Designing an antibody Fv against ThiS

Our target was the sulfur carrier protein ThiS from Shewanella, with this sequence: MITIEFNGSAENLDSNANLLQLIELKNLNPKSLALVLNDQVVPRSRWAQIECQQSDKIDIFSAVAGG

We started from this Fv, numbered sequentially along each chain: VH: QVQLVQSGAEVKKPGSSVKVSCKASGGKLIYFGISWVRQAPGQGLEWMGWIATVFGTTNYAQKFQGRVIITADESSNTAYMELNSLKSEDTAVYYCAKMNNFEEVFSPKPPEHGLDIWGQGTMVTVSS VL: DIVLTQTPLSLPVSLGDQASISCRSSQSALHSDGNTYFHWYLQKPGQSPKLLIYKVSNRASGVPDRFSGSGSGTDFTLKISRVEAEDLGVYFCSQLSSSGSITFGAGTKLELK

The predicted pose of the binder on its target:
């Protein structure tokens, strides 16, 4: 069990959860999102390869602002 | 507080290109968008385009489509506007301005705020 | 294409006067999400524009309450209840379209008589 900062709020995760699993846990559509890990953009193709770490800062943004 | 500092004035010949930089401080460029607006001497404001920096996607005004290129460099925290095939009518002050268009997914909003922070402007003079 | 028509183009005032600036859009500014992305900026001589009012009636940070915005649909108004010297300059209205394009009005110069 690790604790991350997800969109400004503390969240608990399994210690082996990757970024894609986090997106899926939040019931989000990965196709319309950008992910920033510790102030760096991580492309969608790498989300399944990067495990969340204790105290990671993760911010998720949506491309659908145009409505 | 975010601040935007632009590159210095430029004098250009017709047919050439100009690339104006806009360096952000007090915040990471990936957390907001940048719009480019120009103002010819004694004239009003003319929107040129914006970049959604976290996505790298752009939206250009139809008048400038094909001549303007807006980019952002995450590592230098700097946005750029390049205008090609310059004409005397392109003589203007060019501004970059911050957009609060990119909200976190739990607070998704369309671009609802105006241009809240502006650079100091860059004078570009196009003359023979 | 959206066209914003500001009236008047020049507004001479005395300090302490009430001032009213109109902006008319060629298309409704009501977005499908129910918001209206219509804004006002002030450009003082020799300065960059500054945001005054966003989304019709919301004052930006540090903007005095003598500034107020109102309107809906295609017709919008900026009012200054008592003009002060620091309010002089050019006022621009602006609209964000559903396609993400930004349009500005031609500006209204608020100046002393």
């Amino acid at each position: 069990m690790i604790t991350i900062e997800f969109n400004g709020s503390a969240e608990n995760l399994d210690s082996n959860a990757n970024l894609l699993q986090l997106i899926e846990l939040k019931n989000l559509n990965p196709k319309s999102l950008a992910l920033v890990l510790n102030d760096q953009v991580v492309p969608r193709s790498r989300w399944a390869q990067i495990e969340c770490q204790q105290s990671d800062k993760i911010d998720i943004f949506s491309a659908v602002a145009g409505g | 507080q975010v601040q935007l500092v632009q590159s210095g004035a430029e004098v250009k010949k017709p047919g050439s290109s100009v690339k104006v930089s806009c360096k952000a401080s007090g915040g990471k460029l990936i957390y907001f968008g940048i719009s480019w607006v120009r103002q010819a001497p004694g004239q009003g404001l003319e929107w040129m385009g914006w970049i959604a920096t976290v996505f790298g996607t752009t939206n250009y005004a139809q008048k400038f489509q094909g001549r303007v290129i807006i980019t952002a460099d995450e590592s230098s925290n700097t946005a750029y506007m390049e205008l090609n095939s310059l004409k005397s009518e392109d003589t203007a002050v060019y501004y970059c301005a911050k957009m609060n268009n990119f909200e976190e997914v739990f607070s998704p909003k369309p671009p609802e705020h105006g241009l809240d922070i502006w650079g100091q402007g860059t004078m570009v003079t196009v003359s023979s | 294409d959206i066209v914003l028509t500001q009236t008047p183009l020049s507004l001479p005032v005395s300090l302490g006067d009430q001032a009213s600036i109109s902006c008319r859009s060629s298309q409704s500014a009501l977005h499908s999400d129910g918001n209206t992305y219509f804004h006002w900026y002030l450009q003082k001589p020799g300065q960059s524009p500054k945001l005054l009012i966003y989304k019709v009636s919301n004052r930006a940070s540090g903007v005095p309450d003598r500034f107020s915005g109102s309107g809906s649909g295609t017709d919008f108004t900026l009012k200054i209840s008592r003009v002060e010297a620091e309010d002089l300059g050019v006022y621009f209205c602006s609209q964000l379209s559903s396609s993400g394009s930004i349009t500005f009005g031609a500006g209204t110069k608020l100046e002393l008589k």

Every structure and outcome here was computed, and none has been confirmed by experiment.

In the first round, the heavy chain received I30Y in CDR-H1, along with V105T and F106A in CDR-H3, and the predicted consequence for complex formation was a loss. Neither the starting design nor this variant could be placed reliably on ThiS, so there were no contacts to explain it. We kept the starting design.

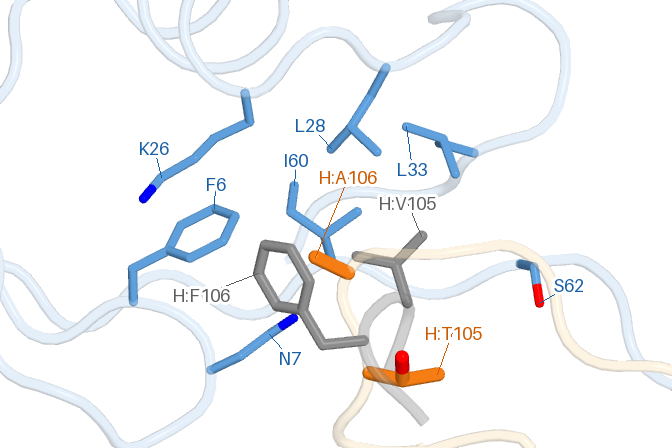
Heavy-chain V105T and F106A with target F6, N7, L28 and I60, with old side chains in gray, new ones in orange and target residues in blue. Dashes in these pictures mark polar contacts in a single prediction; only those that persist from model to model count as bonds in the text.

The second round paired heavy-chain Y31R in CDR-H1 with F55E in CDR-H2, and the predicted verdict was an impaired binder. Two aromatic rings had become charged groups, but with the binding mode still uncertain, we could not blame either one. Both changes were dropped.

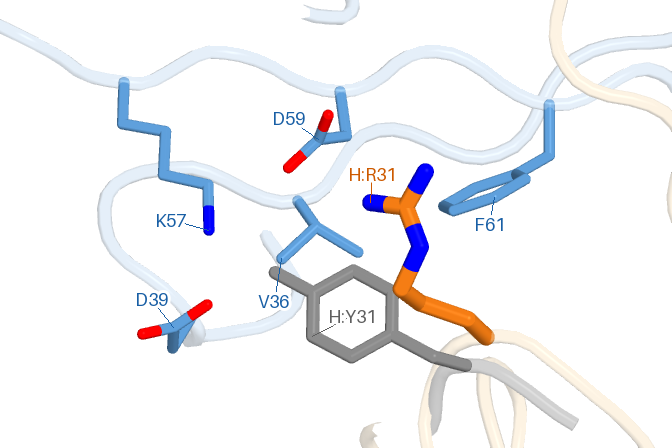
Heavy-chain Y31R with target V36, D39, D59 and F61.

Round three combined heavy-chain F55Y and P111I with light-chain S32Q. Benchmarked against the starting design, it ranked lower for predicted binding. These changes spanned CDR-H2, CDR-H3 and CDR-L1, yet produced no dependable placement to interpret, and we set them aside.

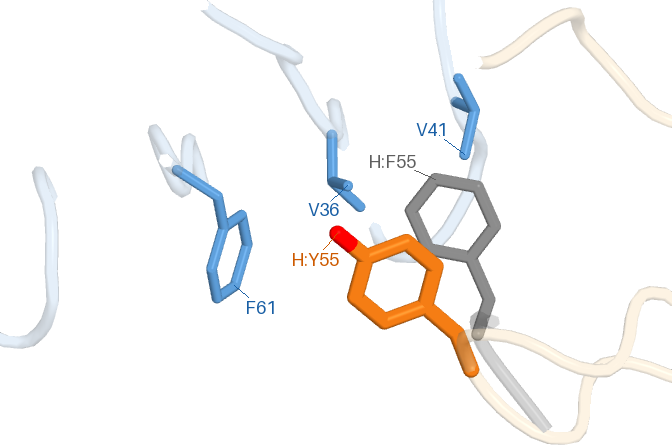
Heavy-chain F55Y with target V36, V41 and F61, the old binder overlaid on the new pose.

For round four, heavy-chain V54F in CDR-H2, the predicted outcome was a loss of affinity. The ring offered more hydrophobic surface than valine, but the Fv's position remained unresolved. The valine stayed.

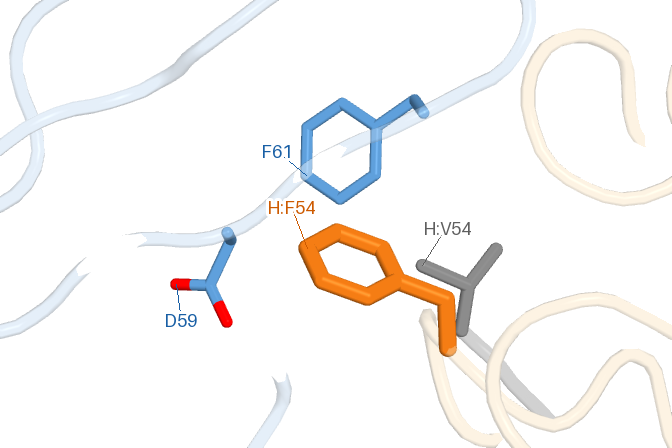
Heavy-chain V54F with target D59 and F61, the old binder overlaid on the new pose.

When heavy-chain V54Y was modeled in round five, the complex was destabilized relative to the starting design. Again there were no trustworthy contacts. Both aromatics had now fared worse than valine, perhaps because of their bulk, and we still had our starting design.

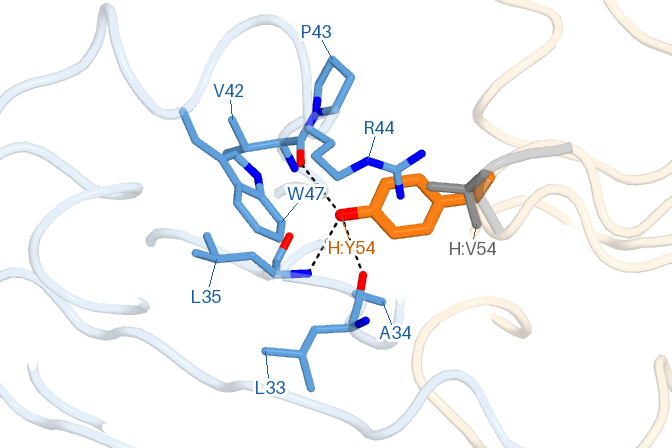
Heavy-chain V54Y with target L33, A34, R44 and W47, the old binder overlaid on the new pose.

When round six introduced heavy-chain K28L, E103V and V105I, the predicted complex was tighter. For the first time we had a credible binding mode. In CDR-H1, the new leucine rested against target D39. In CDR-H3, heavy-chain V103 touched target V64 and formed a backbone-to-backbone hydrogen bond with target S62. Heavy-chain I105 paired likewise with target I60, hydrogen-bonded through its backbone to target N7, and leaned on target L28 and S62.

That pattern suggested CDR-H3 was lying alongside a target strand, an arrangement that suits beta-branched residues such as valine and isoleucine. We could not credit any single change, and all three went into the best design so far.

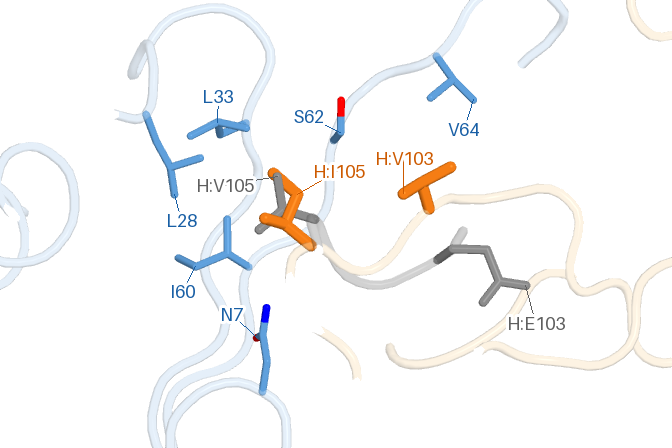
Heavy-chain V105I and E103V with target N7, L28, I60, S62 and V64.

In round seven we tried heavy-chain L28W, and its computed consequence for complex formation was a loss. Leucine had sat against target D39, whereas with tryptophan the whole placement became uncertain. The larger side chain may not have fitted there, and we kept leucine.

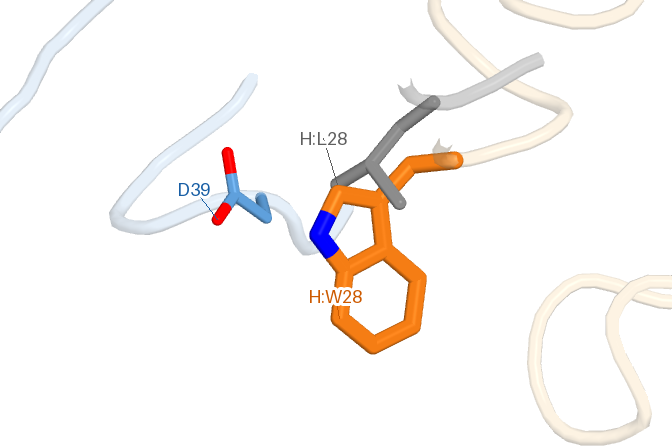
Heavy-chain L28W with target D39.

Round eight made heavy-chain E104R in CDR-H3, and the predicted verdict was an improved binder. Glutamate had lain against target N7 and F61, with its negative charge close to that of target D59. Arginine kept both contacts and formed a salt bridge with D59. Turning repulsion into attraction was the likely reason for the gain.

The neighbors shifted too. Heavy-chain N101 gained a backbone hydrogen bond with target V64, and heavy-chain I105 traded side contact with target S62 for I60. Heavy-chain F55 and F106 let go of target F61 and K26, respectively. We carried the arginine forward.

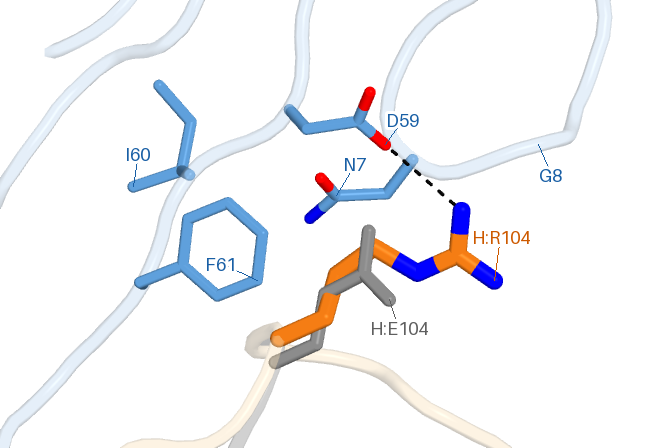
Heavy-chain E104R with target N7, D59, I60 and F61.

Round nine brought light-chain G100S in CDR-L3, which ranked higher for predicted binding than the best design so far. Glycine had only grazed target A65 and G66, and serine made no consistent contact, so its own contacts did not explain the result. Elsewhere, heavy-chain M99 met target G67, light-chain H39 hydrogen-bonded to that residue's backbone, and heavy-chain framework E74 bonded to the backbone of target V41. Serine may have acted indirectly, by adjusting the loops around the target's tail. It was retained.

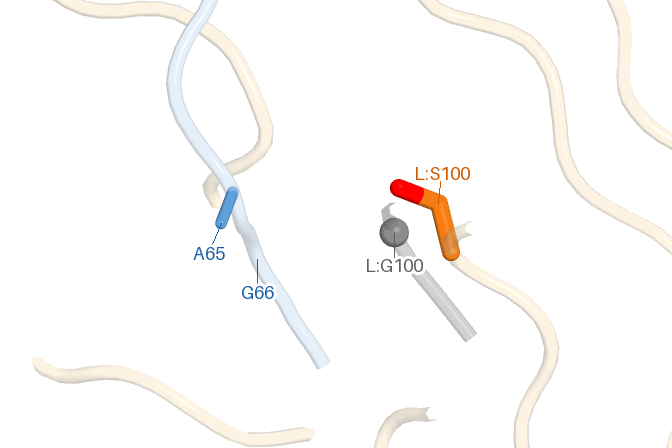
Light-chain G100S with target A65 and G66.

For round ten, heavy-chain P110N in CDR-H3, the predicted outcome was reduced affinity. Neither residue engaged the target consistently, so contacts offered no explanation. Proline restricts the backbone and may have helped shape this long loop. We left it in place.

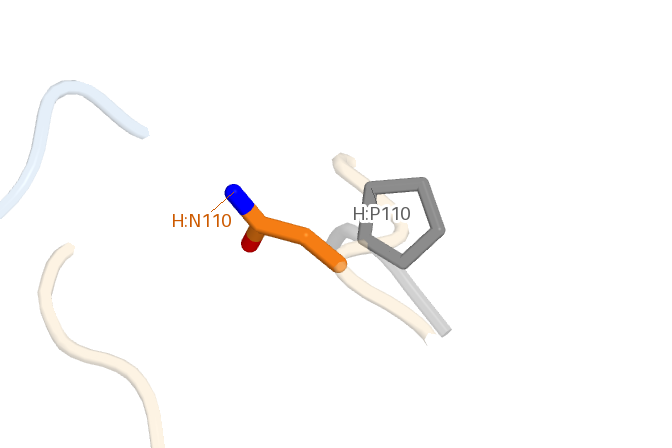
Heavy-chain P110N, with no target residue near enough to be drawn.

When heavy-chain F55L and N101T were modeled with light-chain Y37T in round eleven, the complex was greatly destabilized. Heavy-chain F55 had covered target L33, A34, S62 and A63, while leucine reached only the two alanines. Threonine at heavy-chain 101 lost the backbone bond with target V64 and merely brushed it. In CDR-L1, threonine gave up the tyrosine's contact with target A65, and light-chain H39 and L96 lost their packing against target G67. With damage in several places, we could not apportion the blame, and none of the changes was kept.

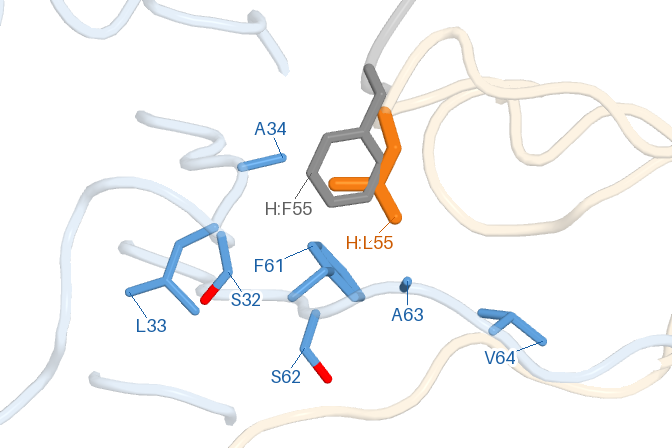
Heavy-chain F55L with target L33, A34, S62 and A63.

When round twelve introduced heavy-chain Y31F and R104I, the predicted complex was much weaker. The tyrosine had nestled against target V36, D39 and F61 while hydrogen-bonding to D39, and the arginine had bridged to target D59. The variant could no longer be positioned reliably. Each change removed a polar partner for a target aspartate, which plausibly explained the loss, although neither was tested alone. We discarded both.

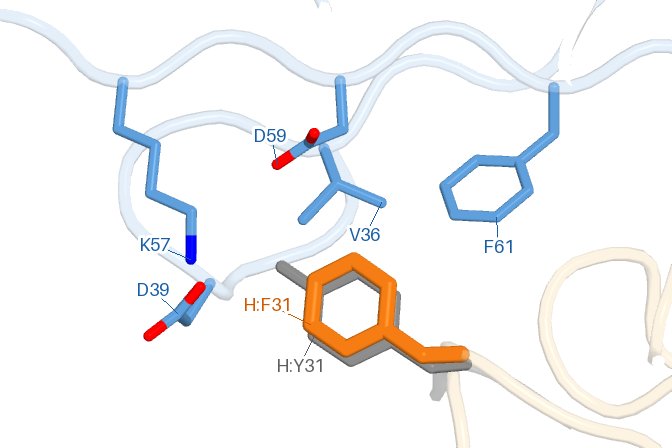
Heavy-chain Y31F with target V36, D39, D59 and F61.

Round thirteen made heavy-chain I105V and F106L, and the predicted consequence for complex formation was a gain. Valine, the original residue at 105, preserved isoleucine's backbone bonds and its contacts with target L28 and I60, and added target F61 and S62. At 106, phenylalanine had touched only target F6, whereas leucine also reached target K26 and L28. Heavy-chain Y31 gained a hydrogen bond to target D59, and heavy-chain G114 gained a backbone bond with target G66. Heavy-chain R104 stopped packing against D59 but kept its salt bridge.

The smaller pair may have let the loop settle more snugly. Both changes were carried forward, and the return to valine showed that isoleucine was not essential to the modeled binding mode.

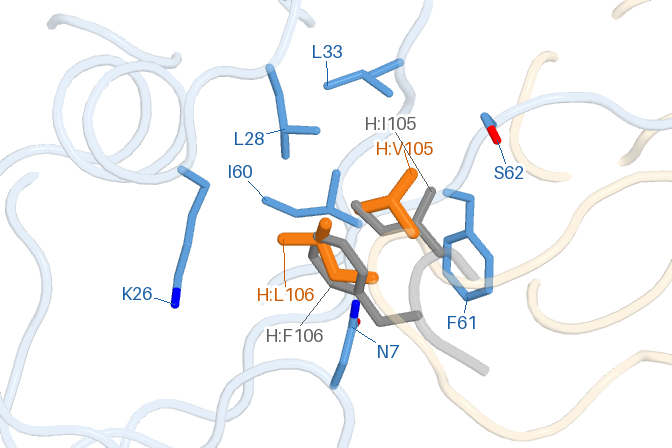
Heavy-chain I105V and F106L with target K26, L28, I60, F61 and S62.

Round fourteen tested heavy-chain F55L alone, and the predicted verdict was a severely impaired binder. As before, leucine kept target A34 and A63 but missed L33 and S62. Farther away, the hydrogen bonds from heavy-chain E74 and G114 disappeared, as did the contact between light-chain L96 and target G67. So this change was enough by itself to cause a large loss, probably because leucine could not span the patch as a broad, flat ring did. Phenylalanine stayed.

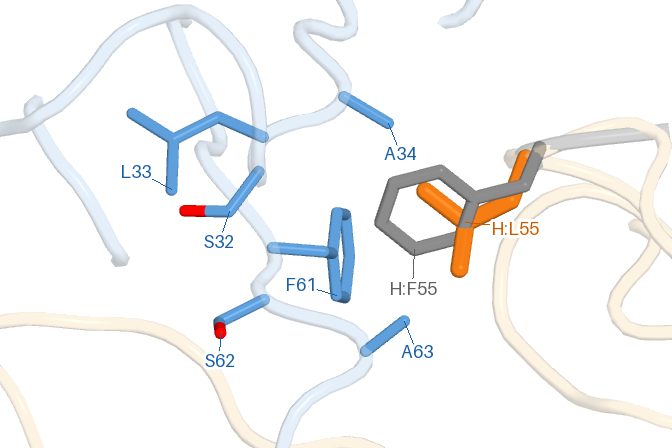
Heavy-chain F55L with target L33, A34, S62 and A63.

Round fifteen combined heavy-chain F55Y, N101V and L106V, and ranked far below the best design so far for predicted binding. The replaced residues had covered the patch around target A34, bonded to target V64, and contacted target F6, K26 and L28, respectively. The variant had no reliable placement. An added hydroxyl at 55, branching at 101 or shorter reach at 106 could each have contributed, and all three were rejected.

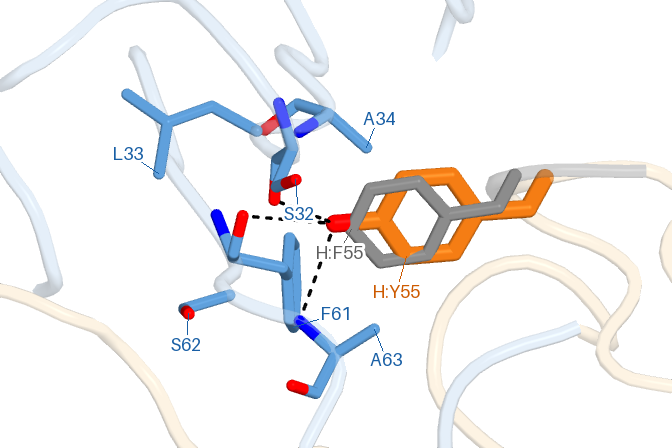
Heavy-chain F55Y with target L33, A34, S62 and A63.

The best design overall was therefore the one from round thirteen, with a confidently modeled interface and far better predicted binding than the start. It carried heavy-chain K28L, E103V, E104R and F106L, plus light-chain G100S: VH: QVQLVQSGAEVKKPGSSVKVSCKASGGLLIYFGISWVRQAPGQGLEWMGWIATVFGTTNYAQKFQGRVIITADESSNTAYMELNSLKSEDTAVYYCAKMNNFVRVLSPKPPEHGLDIWGQGTMVTVSS VL: DIVLTQTPLSLPVSLGDQASISCRSSQSALHSDGNTYFHWYLQKPGQSPKLLIYKVSNRASGVPDRFSGSGSGTDFTLKISRVEAEDLGVYFCSQLSSSSSITFGAGTKLELK

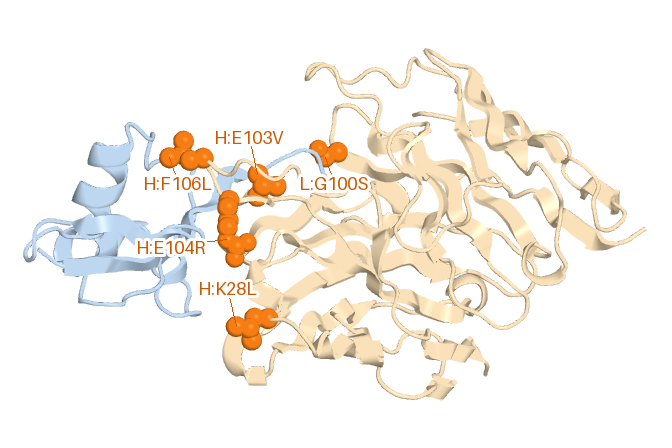
The whole final complex, with the target in pale blue, the binder in pale orange and side chains that differ from the start as orange spheres.

So what did ThiS want from a binder? The predictions favored a CDR-H3 that paired its backbone with target I60, S62 and V64, using heavy-chain V105, V103 and N101, with leucine at 106 against target F6, K26 and L28. They favored polar partners for the target's aspartates: heavy-chain R104 for D59, and heavy-chain Y31 for both D39 and D59. They also favored phenylalanine at heavy-chain 55 over target A34 and A63, with modest aliphatic residues at heavy-chain 28 and 54. The target's tail, A65 to G67, was held by heavy-chain M99 and G114 and light-chain Y37, H39 and L96, apparently with indirect help from light-chain S100.

The predictions argued against a negative charge at heavy-chain 104, leucine at 55, bulky aromatics at 28 or 54, and asparagine in place of proline at 110. They also disfavored stripping the polar groups from heavy-chain 31 and 104 together.